The target is a segment of LtrA, a bacterial protein encoded by a group II intron. The site is a largely hydrophobic helical surface, bordered by loops whose backbone is available for hydrogen bonding.

Target sequence: MATNETEKVRQLQRSLYRKAKQEPQTKFYSLYDKLCREDVLWEAWRQVRLNQGAPGIDGVSIREIEENGQAVTLIQQLQAQLRKQTYHFDAVRRVDIPKPQGGTRPLGIATVKDRIVQTAMKLVLEPIGSPGIIMQQQEKNASR

The starting binder is a nanobody: EVQLVESGGGLVQAGGSLRLSCVASGINVEDNALAWYRQPPGNERDWVATIFGSLTEYADSVKGRFTVSRDNAKNTLYLQMNSLEPEDTATYYCWDHNNKIWGQGTLVTVSS

In silico complex, binder last:
């Protein structure tokens, strides 16, 4: 279901995509500011909620954030830390999963806060070019 | 005006380490979304790592072994590669999302 934030982020992404693909001389001067936008962070949270997934090393689940009414405070804290460039990702919680061909491969489960920030990076950077591999890989890993 | 120049590639034994550099001009590395990609022989370019402000992200295949960083005073992006495997053999490129510019690439060969 689309929200006001979802619509604003779609407009941002279409503008970034158009400029990247159709106006090759256009430079992107303020990408980091777009990462810090409240609507981008809210849309990132919405996508993280819909994908669900297990908690990371801090043990904080999506359900706990929603049930304690902490989403507004969380988004405001993330925004402040991003603006100051003091946000740093935590270690992932490592789980080994079986490969179809035998053996195992590691899966890293990021904290919910980290997943929000990672999704926000995807929302801004993916329309511009091939960095979509980073976001595709994280989405697959986070949902598993 | 904007240039990215990679260096530091070479031949290294499996299990070894190597640090790549990407010297930028025409931008400040602290302001832009920068990334490392690699192209194995005969294959497409694969994403390796991204640095954006204080945020760093890594492909699963390199997480824990590779570290992206920058030195703002030298306007240089780094990729520290540890525990190298033959599968890491590729030409490594730096990329600037803001200007949509690739560097020239530096070849890393990991022998067994």
């Amino acid at each position: 279901m689309a929200t006001n934030e979802t619509e604003k982020v779609r407009q941002l992404q279409r503008s970034l995509y158009r400029k990247a693909k159709q106006e090759p001389q256009t430079k992107f001067y303020s990408l980091y500011d777009k990462l810090c936008r409240e609507d981008v962070l809210w849309e990132a949270w919405r996508q993280v909620r819909l994908n669900q997934g297990a908690p990371g090393i801090d043990g904080v689940s999506i359900r706990e954030i929603e049930e304690n009414g902490q989403a507004v405070t969380l988004i405001q804290q993330l925004q402040a830390q991003l603006r100051k460039q003091t946000y740093h990702f935590d270690a992932v919680r490592r789980v080994d999963i079986p490969k179809p061909q035998g053996g195992t491969r590691p899966l890293g489960i990021a904290t919910v806060k980290d997943r929000i920030v990672q999704t926000a990076m995807k929302l801004v950077l993916e329309p511009i070019g091939s960095p979509g591999i980073i976001m595709q890989q994280q989405e697959k890993n986070a949902s598993r | 005006e904007v240039q990215l120049v990679e260096s530091g590639g070479g031949l290294v034994q499996a299990g070894g380490s190597l640090r790549l550099s990407c010297v930028a001009s025409g931008i400040n590395v602290e302001d832009n979304a920068l990334a490392w990609y690699r192209q194995p022989p005969g294959n497409e370019r694969d994403w390796v790592a991204t640095i954006f402000g204080s945020l760093t992200e890594y492909a699963d295949s390199v997480k824990g072994r590779f570290t992206v960083s920058r030195d703002n005073a030298k306007n240089t992006l780094y990729l520290q590669m540890n525990s190298l495997e033959p599968e890491d053999t590729a030409t490594y490129y730096c990329w600037d999302h803001n200007n949509k510019i690739w560097g020239q690439g530096t070849l890393v060969t990991v022998s067994s």

Residues are numbered sequentially along each chain, not by an antibody scheme. All structures and outcomes here are a structural model's predictions, plausible but untested by experiment.

What does S54D/L55M, in the binder's CDR2, do to the starting design? The predicted effect is strongly negative. Binder S54 originally hydrogen-bonds to the backbone of target Q85 and Y87, while L55 sits in a pocket of target L82, Y87, F89, V117 and M121. Aspartate may suit that backbone poorly, or methionine may misfit the pocket, but the variant cannot be placed reliably.

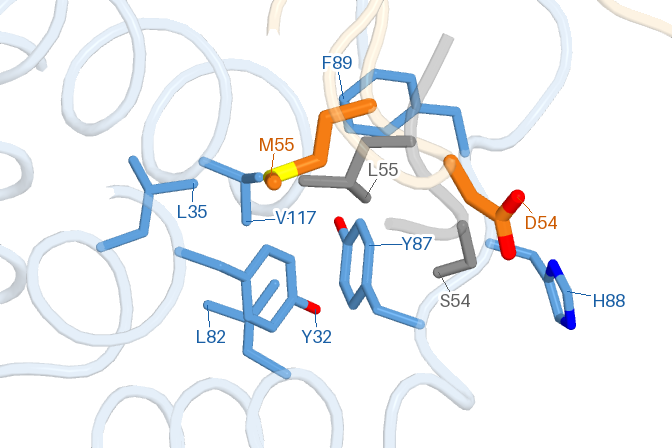
S54D/L55M is shown near target L82, Y87 and F89, with old side chains gray, new ones orange and target residues blue. Throughout, dashed lines are the polar contacts of just the one model drawn; the description keeps to bonds found in a majority of the models.

How does F52W/H97N, spanning CDR2 and CDR3, fare? It is a poorer predicted binder than the start. Tryptophan keeps phenylalanine's contacts with target L31, Y32, L35, M121 and L125 and adds V124. Binder N97 trades histidine's packing against target L125 for a hydrogen bond to S130. The lost packing or the bulkier ring could be responsible.

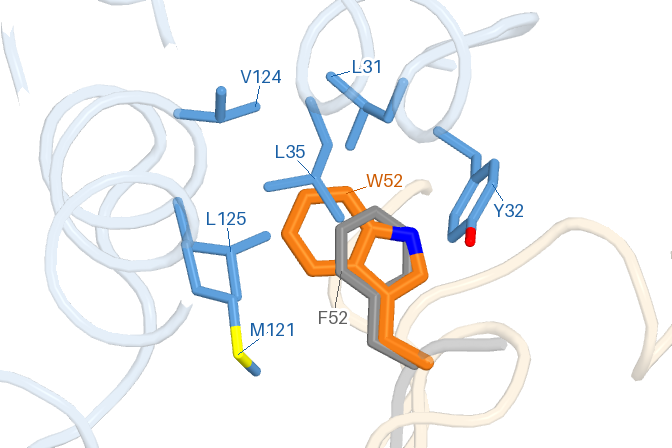
F52W is shown among target L31, Y32, M121, V124 and L125.

What if two CDR2 side chains shrink, in F52L/L55V? The predicted effect is negative. The original residues cover the target's hydrophobic surface on either side of M121. Smaller ones may leave gaps, though the variant's position is too uncertain to tell.

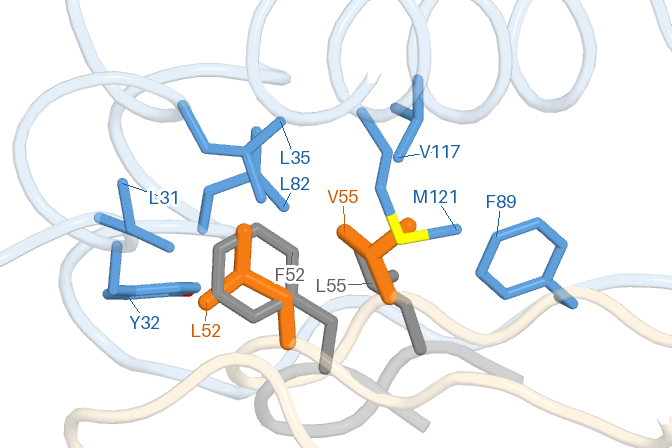
F52L/L55V appears with target L31, Y32, F89 and M121.

What comes of G53L/N98F, in CDR2 and CDR3? This design is a much poorer predicted binder, with no dependable placement. At the start, binder G53 only grazes target Y32 and Q85, while N98 hydrogen-bonds to the backbone of target F28 through both its own backbone and its side chain. Phenylalanine cannot make that side-chain bond, and leucine may crowd CDR2.

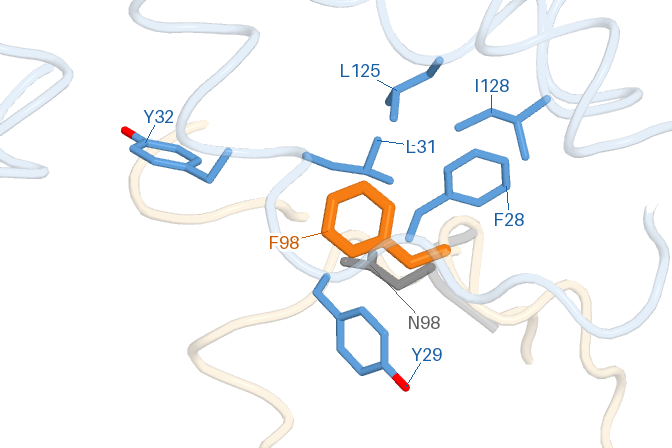
N98F is overlaid on the earlier design's pose, near target F28, Y29 and L31.

Does K100R, in CDR3, make a difference? The predicted effect is positive, and this becomes the best design so far. Lysine hydrogen-bonds to the backbone of target A20 and rests against I128. Arginine keeps the bond and lies against target A20 and F28, suggesting that its broad, flat tip fits this edge of the site in the present design.

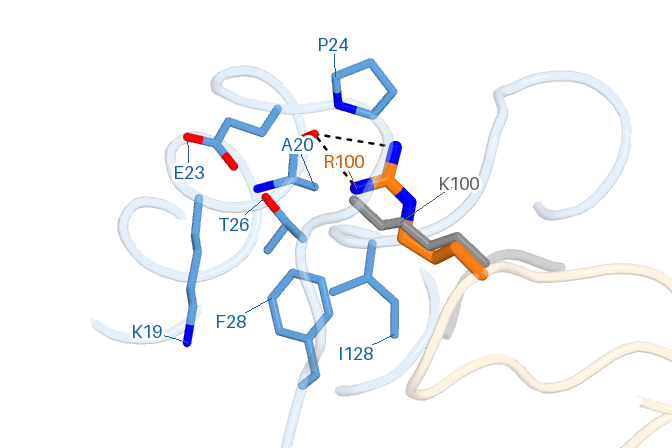
K100R is shown beside target A20, F28 and I128.

With R100 carried forward, what does N98G do in CDR3? It gives a poorer predicted binder. Glycine retains the backbone-to-backbone bond with target F28 but loses the side-chain bond and the contact with L31. Gains elsewhere, from binder Y37 to target P131 and binder H97 to target S130, do not compensate. This lone edit indicates that the asparagine side chain itself contributes.

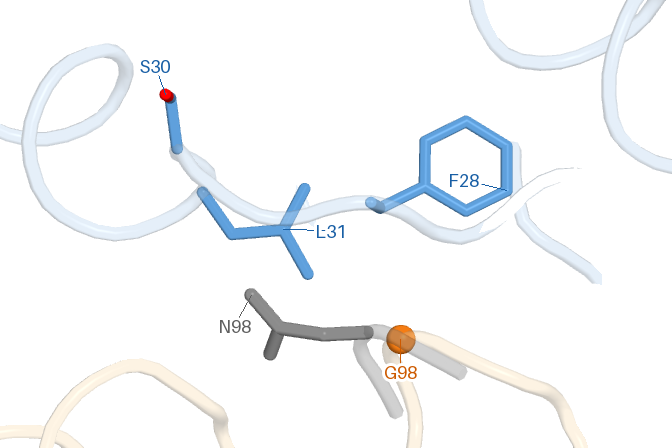
N98G appears with target F28, S30 and L31.

How does S54G/H97F, in CDR2 and CDR3, compare with the best design so far? It is a better predicted binder, and both edits join K100R. Binder G54 gives up serine's bond to the backbone of target Y87, and binder Y37 loses contact with target I133. Binder F97 keeps histidine's contact with target L125 and also reaches S130. A nonpolar ring plausibly suits this surface, although glycine could also help by easing the CDR2 turn.

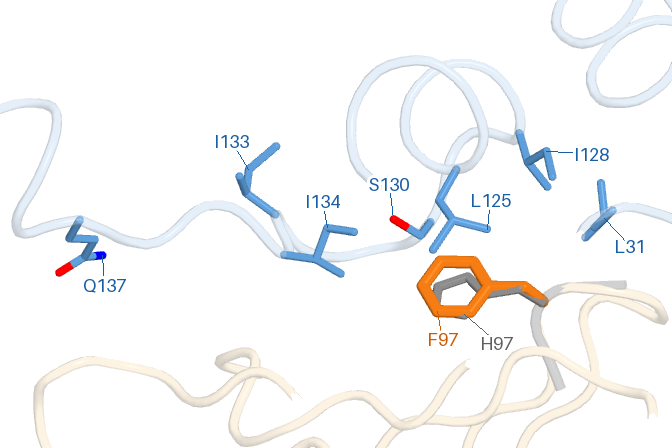
H97F is shown near target L125, I128 and S130.

What follows from the neighboring CDR2 edits L55I/T56D? The predicted effect is negative. Isoleucine stays in leucine's pocket but no longer meets target Y87, perhaps because it branches closer to the backbone. Binder position 56 only brushes target F89 before and after, though aspartate brings a charge near that ring. Added packing between binder E57 and target F89 does not offset the cost.

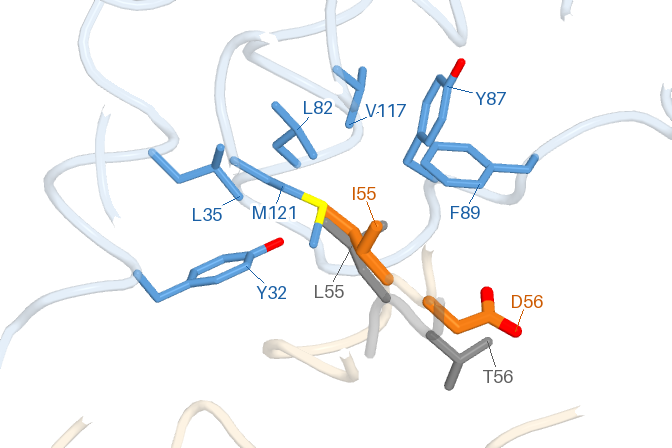
L55I/T56D appears with target L82, Y87, F89 and V117.

What happens with A33E/F97L, in CDR1 and CDR3? The predicted effect is strongly negative, and the model finds no trustworthy arrangement. Both original residues touch target L125. Burying a glutamate against that leucine would probably be costly, but the loss of the aromatic ring may matter too.

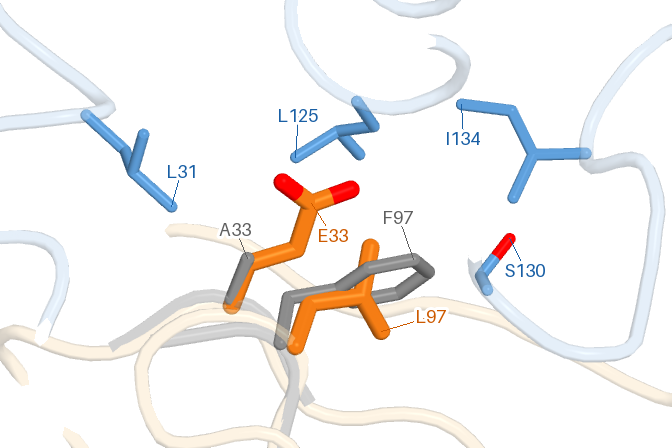
A33E/F97L is overlaid on the earlier design's pose, near target L31, L125 and S130.

How does T50S/N98W, in CDR2 and CDR3, turn out? It is a far poorer predicted binder. Binder S50 loses threonine's light touch on target M121 and L125. Binder W98 keeps the backbone pairing with target F28 and leans against F28 and Y29, but lacks asparagine's side-chain bond and L31 contact. Aromatic packing may be a poor substitute for these.

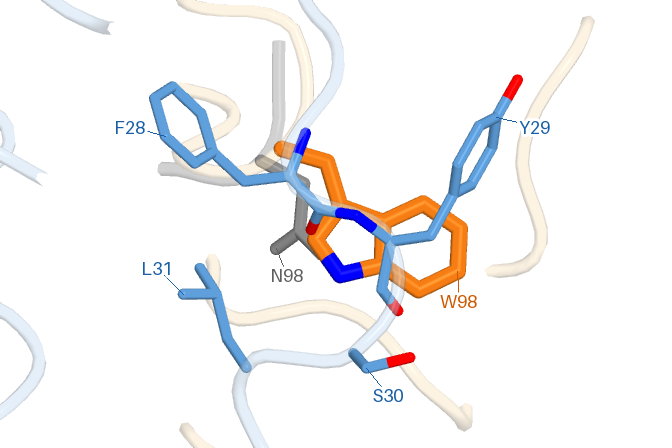
N98W is shown beside target F28, Y29 and L31.

What does G53D/L55T do within CDR2? The predicted effect is again strongly negative. Threonine puts a shorter, polar side chain where leucine fills the target pocket around F89 and V117, and aspartate adds charge where glycine skims target Y32 and Q85. Either could hurt, and the variant's placement is too doubtful to show new contacts.

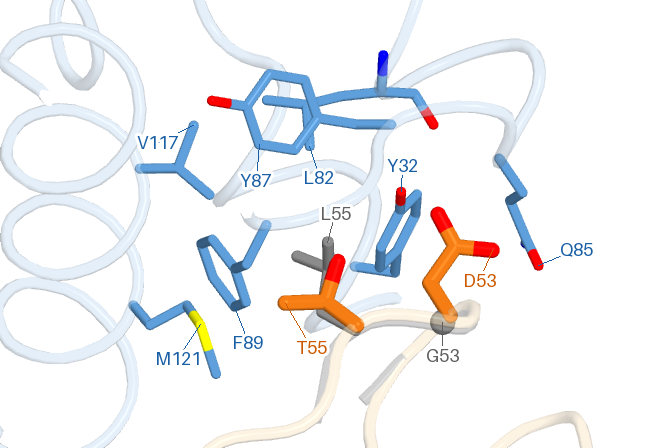
G53D/L55T is overlaid on the earlier design's pose, near target Y32, Q85, F89 and V117.

What about A33M/F52L, in CDR1 and CDR2? This design is a poorer predicted binder. Methionine adds target L31 to alanine's L125 contact, but binder L52 retains only target Y32 from phenylalanine's broad patch. The nanobody shifts, and its R100 loses packing against target A20 and I128. The larger residue at 33 may be displacing its neighbors.

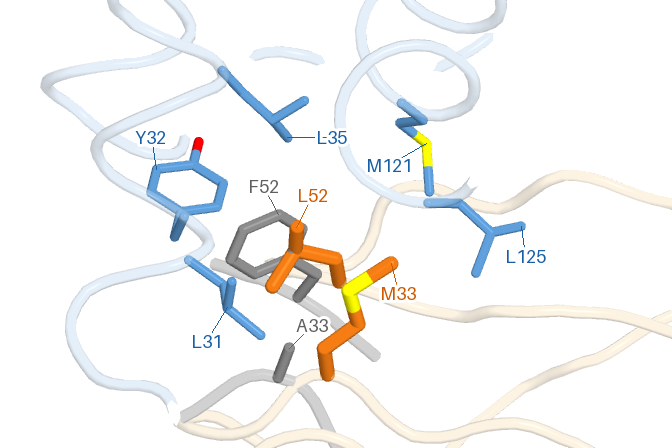
A33M/F52L appears with target L31, Y32 and L125.

How does shrinking one side chain and enlarging another, in A33G/L55F, work out? The result is a much poorer predicted binder. Binder G33 loses alanine's contact with target L125, while F55 keeps all of leucine's pocket partners and adds target L35. The contacts alone do not explain so large a drop; a looser CDR1 or an overfilled pocket might.

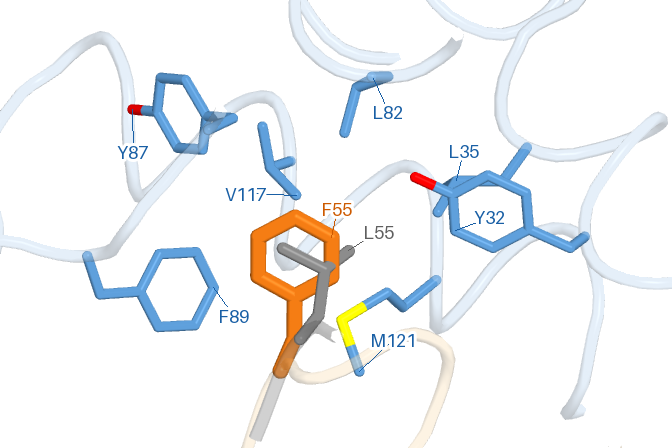
L55F is shown among target L35, L82, Y87, F89 and M121.

What is the effect of T50W/N98L, in CDR2 and CDR3? It is predicted to be strongly negative. Tryptophan turns threonine's glancing contact into packing against target M121, L125 and M135. Binder L98 touches target F28 but loses asparagine's hydrogen bonds to it. Binder L55 also parts from target V117, and binder R100 from target F28, suggesting a wider disturbance.

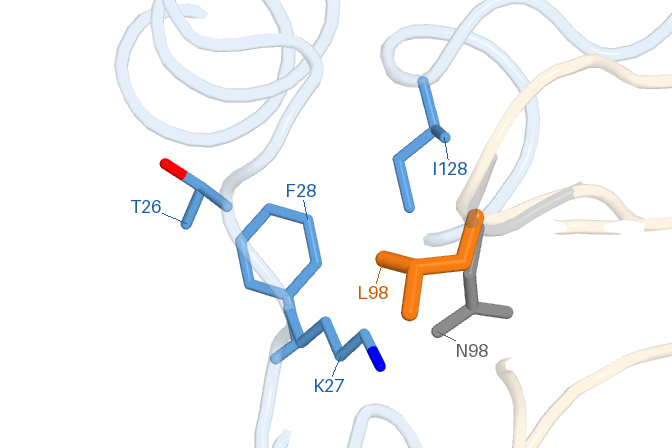
N98L is shown near target K27 and F28, with the old binder overlaid on the new pose.

Where does F52L/E57M, in CDR2, lead? It gives a better predicted binder, and both edits are kept. Binder L52 holds target L31, Y32 and L125 while releasing L35 and M121. Binder M57 loses glutamate's hydrogen bond to target Q118 but lies against Q118 and M121. Methionine may cover surface that leucine vacates while removing a charge from a nonpolar area. F52L also appears in poorer designs, so its value may depend on the accompanying edit.

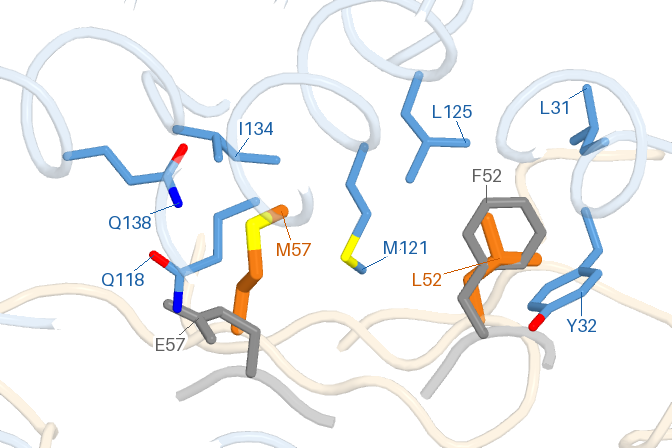
F52L/E57M appears with target L31, Y32, Q118, M121 and L125.

How does F97L/N98K, in CDR3, compare with the best design so far? The predicted effect is negative. Phenylalanine's packing against target L125, I128 and G129 dwindles to faint contacts with leucine. Lysine keeps the backbone pairing with target F28 and touches F28 and Y29, but forfeits asparagine's side-chain bond and L31 contact. These losses, with reduced packing by binder M57 and R100, seem to outweigh a new bond from R100 to the backbone of target K19.

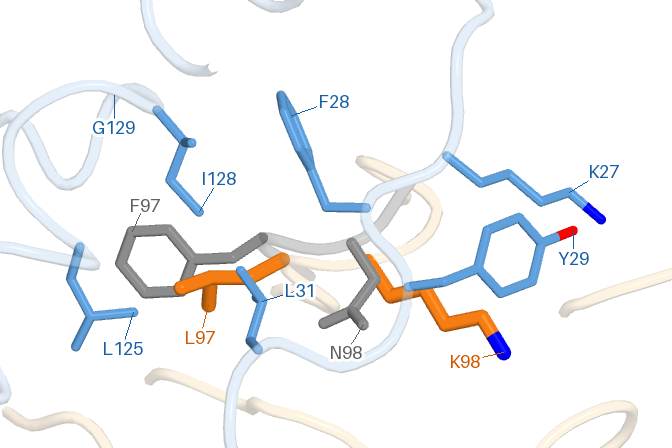
F97L/N98K is shown near target F28, Y29, L125 and I128.

What happens when R100K restores the CDR3 lysine? The predicted effect is roughly neutral, and arginine stays. By now arginine hydrogen-bonds to the backbone of target A20, E23, P24 and T26. Lysine matches these bonds and adds K19, but loses packing against P24 and I128. Arginine's earlier advantage therefore appears to depend on the rest of the design.

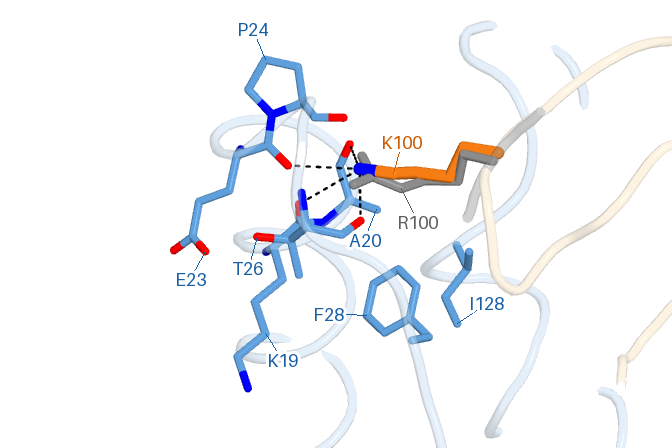
R100K appears with target K19, A20, E23, P24 and T26.

The best design overall carries F52L/S54G/E57M/H97F/K100R. It is a far better predicted binder than the start, and its interface is modelled with confidence.

Final sequence: EVQLVESGGGLVQAGGSLRLSCVASGINVEDNALAWYRQPPGNERDWVATILGGLTMYADSVKGRFTVSRDNAKNTLYLQMNSLEPEDTATYYCWDFNNRIWGQGTLVTVSS

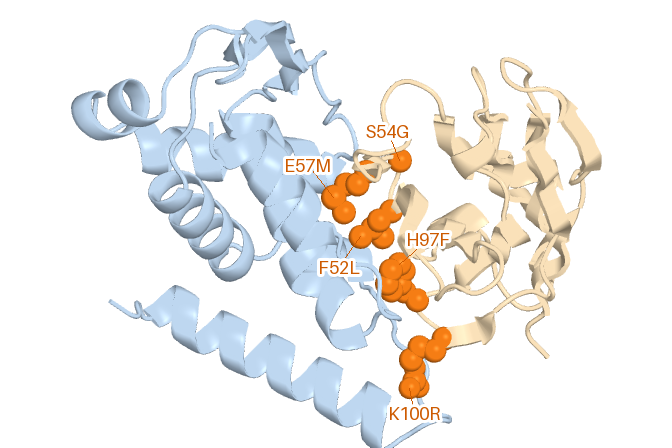
The final complex shows the target in pale blue and the binder in pale orange, with side chains that differ from the start as orange spheres.

For this target, the predictions favor well-fitted hydrophobic side chains over the helices. Binder L55 occupies the pocket at target Y87, F89 and M121, binder L52 and M57 together cover target L31, Y32, Q118, M121 and L125, and the ring of binder F97 meets target L125, I128 and G129. At the neighboring loop they favor hydrogen-bond donors: asparagine at binder 98 for the backbone of target F28, and arginine or lysine at binder 100 for the target backbone from A20 to T26.

They also favor keeping binder A33, T50 and G53, and disfavor replacing L55 or N98 or adding acidic residues beside the hydrophobic surface. Except for N98, these cautions rest on paired edits. Extra bulk deserves similar care, since the designs with W50, W52 or F55 gain local contacts yet are poorer predicted binders.